# Side-chain swaps in a minibinder for a DUF4468 domain-containing protein

The target is a DUF4468 domain-containing protein from Ignavibacteria.

Target sequence: MQKYLLIFCLLFIAAKFSHGQNVNHNWKPLTINDAQRIWYDRSQLDTINSPTFDIWILEMHRPTLSLEGISENIMRTKTLYIVDLQQYKFGLKQVVYYDPSNQIIKSFKYDTNSITEEYKYIFPITENSFMQKLIDELLRLRKQKESAK

Starting binder sequence: MSAEEKRRELFKEKRRLGRKLARAMGLPKEVAKVIMPFVTYKFQADYGPSEDDAEIEAEDEEE

In silico complex, binder last:
């Protein structure tokens, strides 16, 4: 009984997040299991025709995330990643931390135009990472669109 | 190299890159404090935690 209530609440929160965030977000699950609860904004991914793109990722933390430097418990993180498929690397553009009441705790925005290319896409996309999973989903969606009639 | 050694080296590299990013952006201490735990969190979420991670973090913070 309590498991189904929790799952239902998580689905409600994710749906509300989509409605309460902005009309441009269309959250779809990327990985939902005991270890990770991650959604991506499909509206951005479906329209990407460039090897470089931005993508929002939403993550739900259970248990809540505790980070040094942030006194509040973090229930949700919304992250804007920048991706370069030619280099097979990615970077951070924005990170927003939310508390259990869906209030913003802290927001970090990085001016990627003011840093050199080396630091803009600093993280390699590695095997079995969430970013690799995101790219696999992009490829699956593109194949699915090509096959649809 | 063993799978454990590859994970350990990858964790070290991801942390090094996170520190490099924080320095390049000229970030105040408060922001740098948030970046590095986030790097650790994302890595551990992808690959699972390891007994060595706390020691690696301690060694990195001396730099």
């Amino acid at each position: 009984m309590q498991k189904y209530l929790l799952i239902f609440c998580l689905l409600f929160i994710a749906a509300k997040f989509s409605h309460g965030q902005n009309v441009n977000h269309n959250w779809k699950p990327l990985t939902i299991n005991d270890a990770q609860r991650i959604w991506y904004d499909r509206s951005q991914l479906d329209t990407i025709n460039s090897p470089t793109f931005d993508i929002w990722i939403l993550e739900m933390h259970r248990p809540t995330l505790s980070l040094e430097g942030i006194s509040e418990n973090i229930m949700r993180t919304k992250t804007l990643y920048i991706v370069d498929l030619q280099q097979y690397k990615f970077g951070l553009k924005q990170v927003v931390y939310y508390d259990p009441s869906n209030q913003i705790i802290k927001s970090f925005k990085y001016d990627t135009n003011s840093i050199t290319e080396e630091y803009k896409y600093i993280f390699p996309i590695t095997e079995n990472s969430f970013m690799q999973k995101l790219i696999d989903e992009l490829l699956r969606l593109r194949k699915q669109k090509e096959s649809a009639k | 190299m063993s799978a454990e050694e590859k994970r350990r080296e990858l964790f070290k590299e991801k942390r090094r890159l996170g520190r490099k990013l924080a320095r390049a952006m000229g970030l105040p201490k408060e922001v740098a404090k948030v970046i590095m735990p986030f790097v650790t969190y994302k890595f551990q979420a992808d690959y699972g935690p390891s007994e060595d991670d706390a020691e690696i973090e301690a060694e990195d913070e001396e730099e």

All structures and binding effects described here are computed, not measured.

## Round 1: p.Lys33Glu

Lys33, in the binder's second helix, only grazes the target's Glu68. With glutamate here, predicted binding is far looser than for the parent sequence, the best design so far. The variant yields no reliable model of the complex, but repulsion between neighboring carboxylates is a plausible cause. Lys33 stays.

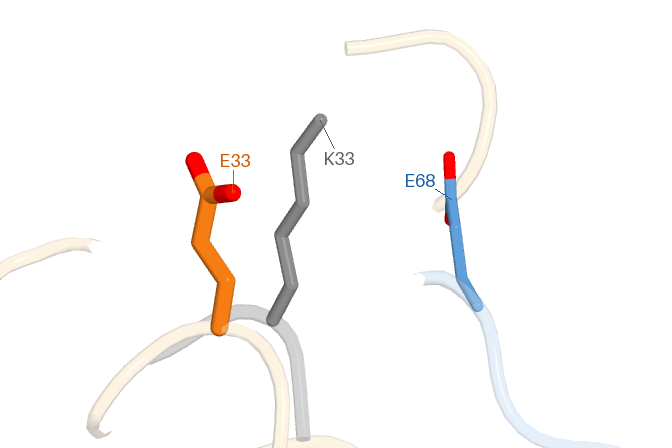
The p.Lys33Glu swap beside target Glu68, with the old side chain gray, the new one orange and the target residue blue. Dashes in these pictures mark polar contacts in a single prediction; the discussion ignores those that don't recur across predictions.

## Round 2: p.Val34Tyr

The binder's next residue, Val34, nestles against target Gly69, Ile70, Tyr97 and Phe108. Modelled binding by the tyrosine variant trails that of the parent sequence, so valine remains. The new contacts are uncertain, though a phenol ring may be too large for a recess that accommodates valine.

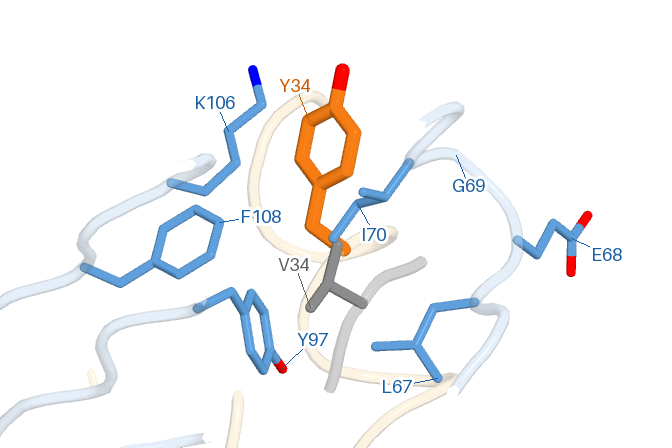
The p.Val34Tyr swap among target Gly69, Ile70, Tyr97 and Phe108.

## Round 3: p.Tyr47Phe

Binder Tyr47, in helix 2, meets a target loop, hydrogen-bonding to Thr126 and the Glu127 backbone while resting on Asn128. The predicted effect of phenylalanine on affinity is detrimental, and the swap is dropped. No dependable bound structure emerges, but losing the hydroxyl presumably costs those hydrogen bonds.

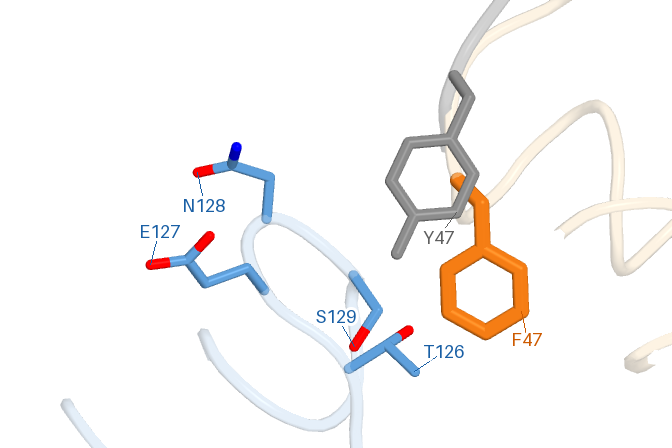
The p.Tyr47Phe variant laid onto the parent's pose, near target Thr126, Glu127 and Asn128.

## Round 4: p.Lys42Phe

Lys42, also in binder helix 2, forms a salt bridge with target Glu59 and leans on Phe130. Against the parent sequence, the phenylalanine variant is computed to be much weaker and is discarded. Its placement is unresolved. An uncharged ring cannot pair with Glu59, which probably outweighs any nonpolar contact it offers.

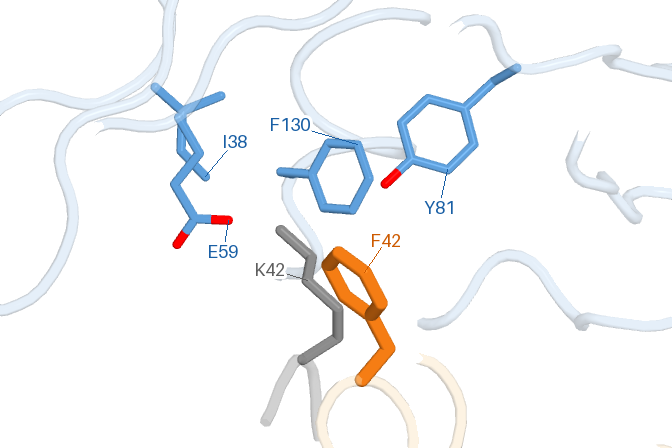
The p.Lys42Phe swap with target Ile38, Glu59, Tyr81 and Phe130.

## Round 5: p.Tyr41Asn

The adjacent binder residue, Tyr41, hydrogen-bonds to target Glu59 and His61 and lies against both, as well as Leu65. Asparagine here leaves predicted binding flat, and the parent sequence stands.

Asn41 touches only Leu65. Binder Phe38 trades target Tyr97 for Val95, and binder Lys42 loses contact with Phe130. The tyrosine's hydrogen bonds apparently add little net benefit, perhaps because they merely replace bonds to water.

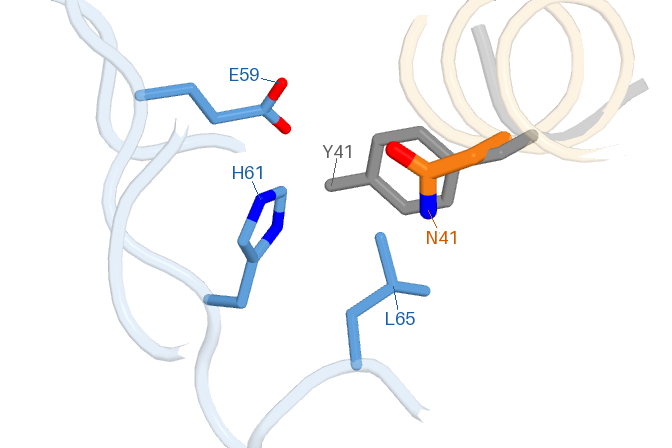
The p.Tyr41Asn swap facing target Glu59, His61 and Leu65.

## Round 6: p.Lys42His

Histidine now replaces the binder lysine that pairs with target Glu59 and touches Phe130. The prediction flags this variant as far looser than the parent sequence, so lysine stays. Its contacts cannot be assigned. Histidine is shorter and mostly uncharged at neutral pH, suggesting that polarity cannot replace lysine's reach and charge.

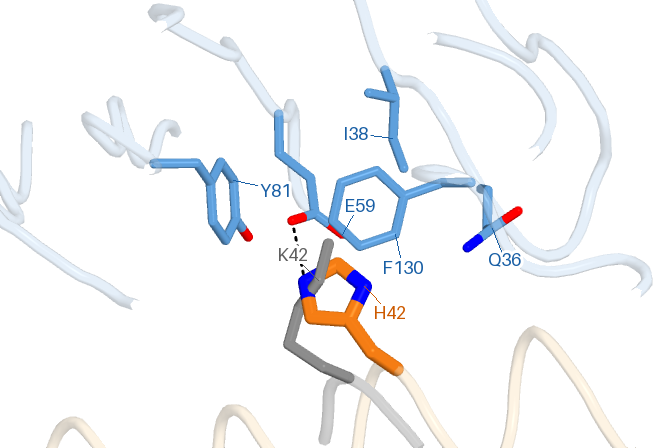
The p.Lys42His swap near target Gln36, Glu59 and Phe130.

## Round 7: p.Lys20His

In binder helix 1, Lys20 makes a salt bridge with target Glu118 and lies along Tyr119 and Ile122. Predicted binding by the histidine variant falls far behind the parent sequence, which is retained. Without a trustworthy model, the loss of the charge pair is a likely but unconfirmed explanation.

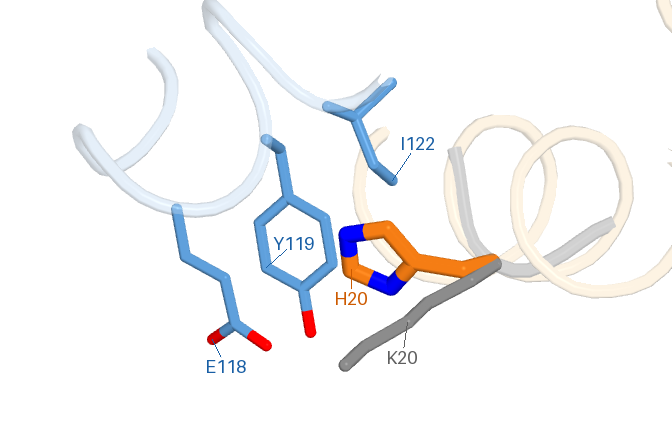
The p.Lys20His variant laid onto the parent's pose, beside target Glu118, Tyr119 and Ile122.

## Round 8: p.Lys14Phe

Binder Lys14, in helix 1, donates a hydrogen bond to the backbone of target Pro124. The expected effect of phenylalanine on affinity is strongly beneficial, and the swap joins the parent sequence.

Phe14 gives up that bond and settles against target Phe123, Pro124 and Thr126, while binder Asp46 gains packing with target Phe130. Covering this largely nonpolar patch with a ring is probably worth more than a hydrogen bond from a flexible lysine.

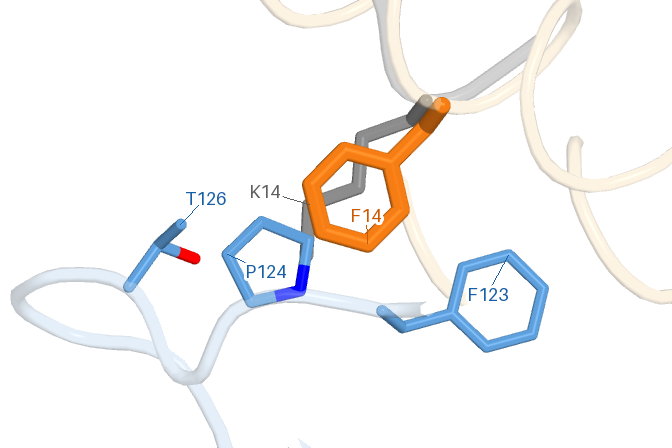
The p.Lys14Phe swap with target Phe123, Pro124 and Thr126.

## Round 9: p.Lys20Trp

Tryptophan takes the place of binder Lys20, the partner of target Glu118 and neighbor of Tyr119 and Ile122. Compared with the parent sequence, modelled binding is much weaker, and the swap is set aside. The bound arrangement is unclear, but extra aromatic surface seemingly cannot compensate for the missing charge.

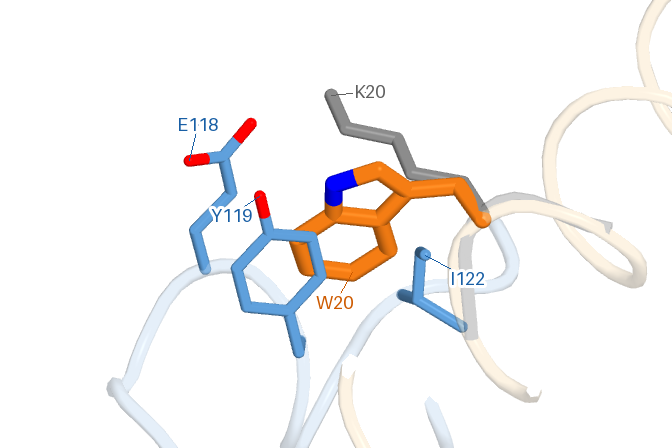
The p.Lys20Trp variant superposed on the parent's pose, with target Glu118, Tyr119 and Ile122.

## Round 10: p.Ile35Leu

Ile35, in binder helix 2, rests on target Tyr110. Leucine at this position sends predicted binding sharply up and is carried forward alongside Phe14.

Leu35 meets the same tyrosine, so the contacts do not explain the gain. Moving the side-chain branch away from the backbone may improve the fit, and leucine generally suits a helix better than isoleucine does.

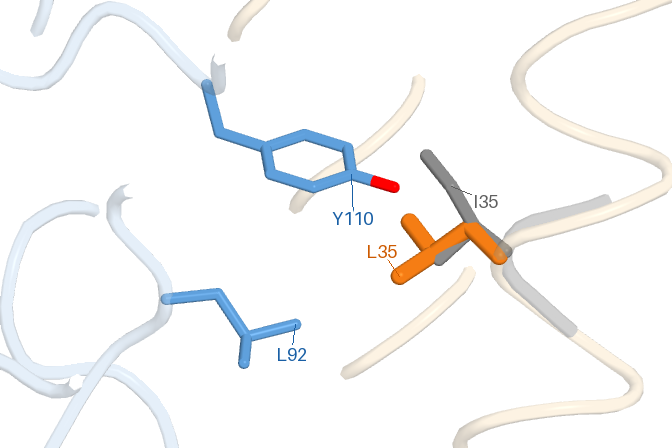
The p.Ile35Leu swap beside target Leu92 and Tyr110.

## Round 11: p.Asp46Lys

Binder Asp46, in helix 2, hydrogen-bonds to target Gln36 and the Phe130 backbone, and sits against Ser129 and Phe130. The lysine variant is flagged as far looser in predicted binding, so aspartate remains. No credible bound geometry results. A long, positive hydrogen-bond donor probably cannot fill the role of a short acceptor.

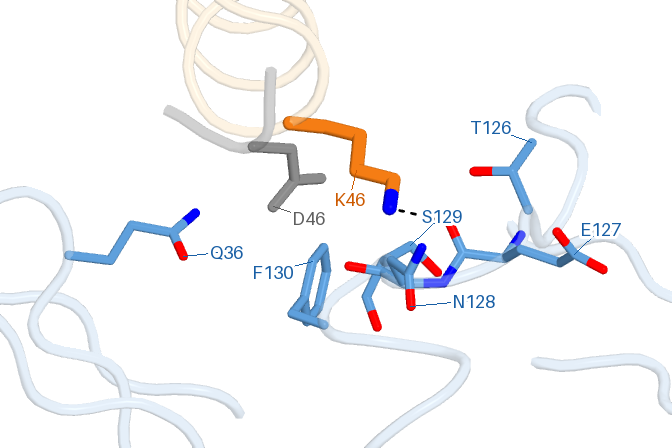
The p.Asp46Lys swap among target Gln36, Ser129 and Phe130.

## Round 12: p.Lys20Thr

This swap shortens binder Lys20, which reaches along target Tyr119 and Ile122 to Glu118. Computed binding by the threonine variant trails the parent sequence by a wide margin, and lysine is kept. Again the contacts are undetermined. Small, medium and large replacements all suffer, pointing to the lost salt bridge more than to size.

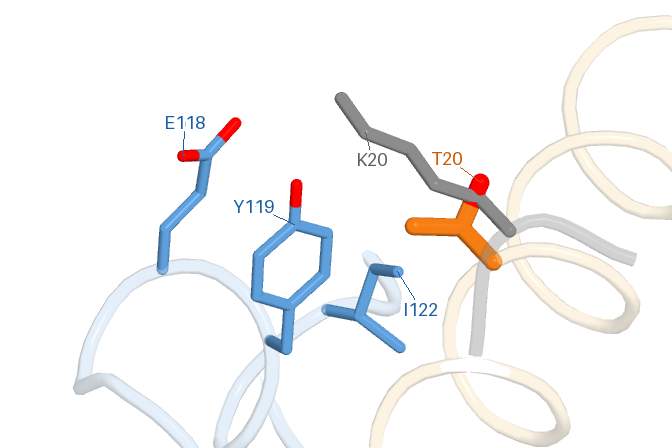
The p.Lys20Thr variant overlaid on the parent's pose, near target Glu118, Tyr119 and Ile122.

## Round 13: p.Tyr47His

Histidine replaces binder Tyr47, which bonds to target Thr126 and the Glu127 backbone and touches Asn128. Little or no effect on affinity is expected, and the parent sequence is unchanged.

His47 keeps only the Thr126 hydrogen bond, while binder Val39 gains contact with target Phe123. Since phenylalanine fared worse in round 3, a polar group able to engage Thr126 appears to be the useful feature.

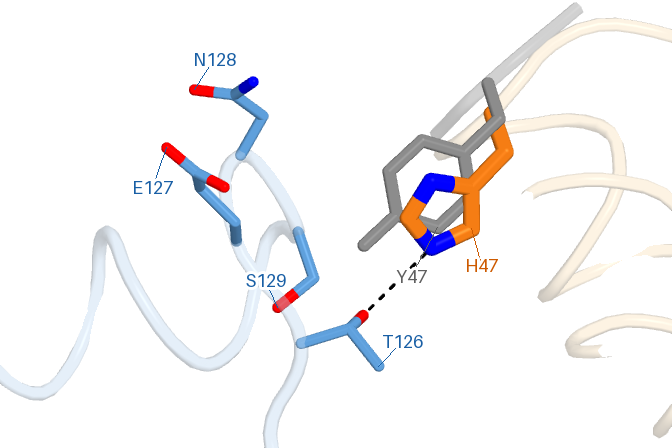
The p.Tyr47His swap alongside target Thr126, Glu127, Asn128 and Ser129.

## Round 14: p.Met25Leu

Met25, in binder helix 1, contacts target Tyr110, Thr112 and Ile115. Against the parent sequence, leucine is predicted to be roughly equivalent and is not adopted. It retains Tyr110 and Ile115 and exchanges Thr112 for Asp111, while the backbone of binder Ala45 gains a hydrogen bond to target Gln36. Either nonpolar side chain seems to serve.

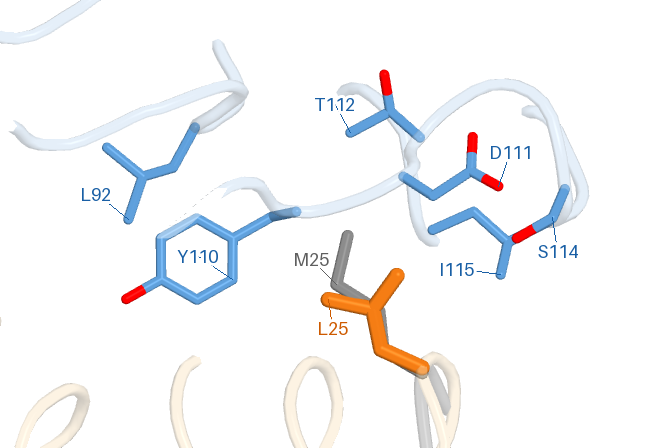
The p.Met25Leu swap with target Tyr110, Asp111, Thr112 and Ile115.

## Round 15: p.Leu17Glu

Binder Leu17, in helix 1, covers target Ile122 and Phe123. Glutamate here drives predicted binding steeply down, so leucine stays.

Glu17 touches the same residues, but the salt bridge from binder Lys20 to target Glu118 disappears. New contacts from binder Phe38 to target Leu67 and Thr77, and from binder Val39 to Phe123, do not compensate. The carboxylate probably pays to shed water on a nonpolar surface, and it may also divert Lys20, a helical turn away.

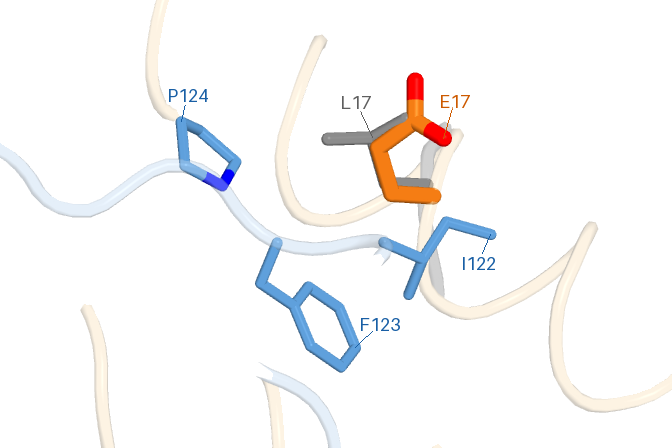
The p.Leu17Glu swap facing target Ile122, Phe123 and Pro124.

## Round 16: p.Pro37Ser

Pro37, within binder helix 2, just brushes target Leu67. The prediction flags the serine variant as tighter than the parent sequence, and the swap is kept.

Ser37 lies against target Leu67 and Glu68 and hydrogen-bonds to the Glu68 backbone, while binder Val39 picks up target Phe123. The new bond may account for the gain, possibly helped by removing a proline from the helix.

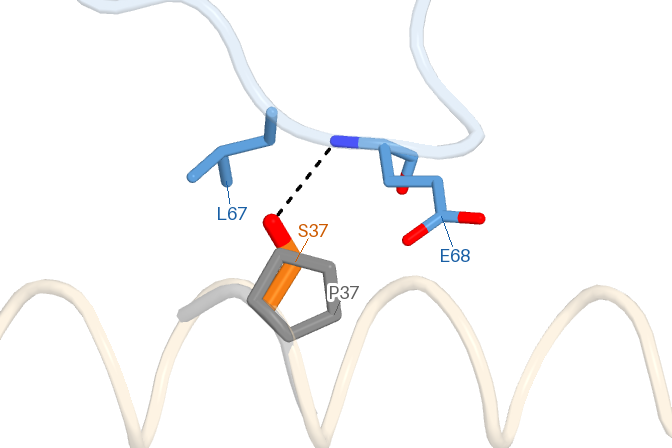
The p.Pro37Ser swap beside target Leu67 and Glu68.

## The combination p.Lys14Phe + p.Ile35Leu + p.Pro37Ser

The best design of the series carries these three swaps. Its predicted binding is far better than that of the starting binder, and its interface is modelled with confidence.

Final binder sequence: MSAEEKRRELFKEFRRLGRKLARAMGLPKEVAKVLMSFVTYKFQADYGPSEDDAEIEAEDEEE

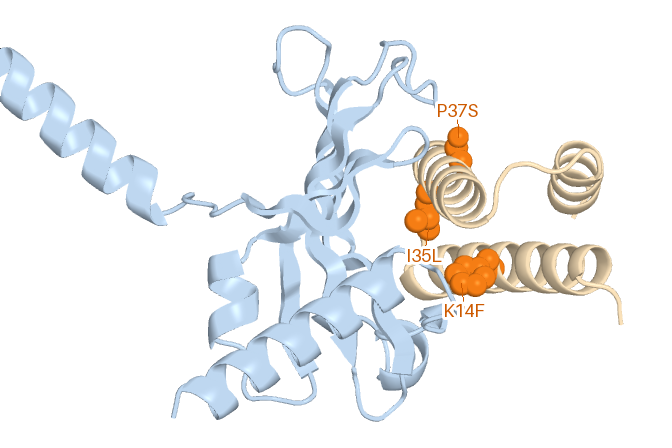
The whole final complex, with the target pale blue, the binder pale orange and the side chains changed by p.Lys14Phe + p.Ile35Leu + p.Pro37Ser as orange spheres.

## What the target wants from a binder

The predictions favor nonpolar cover for the target's Ile122, Phe123 and Pro124, supplied by phenylalanine at binder position 14 and leucine at 17. They prefer leucine to isoleucine at 35, against target Tyr110, and compact valine to tyrosine at 34.

Among polar contacts, they favor binder lysines at 20 and 42, paired with target Glu118 and Glu59. They also favor aspartate at 46 for target Gln36 and the Phe130 backbone, serine at 37 for the Glu68 backbone, and a hydrogen-bonding ring at 47 for Thr126. Binder positions 25 and 41 look more tolerant, although each has seen only one substitution.

The changes to avoid, on these predictions, are removing the charge at 20 or 42, reversing it at 33 or 46, placing an acid at 17, crowding 34, and leaving 47 without a polar group.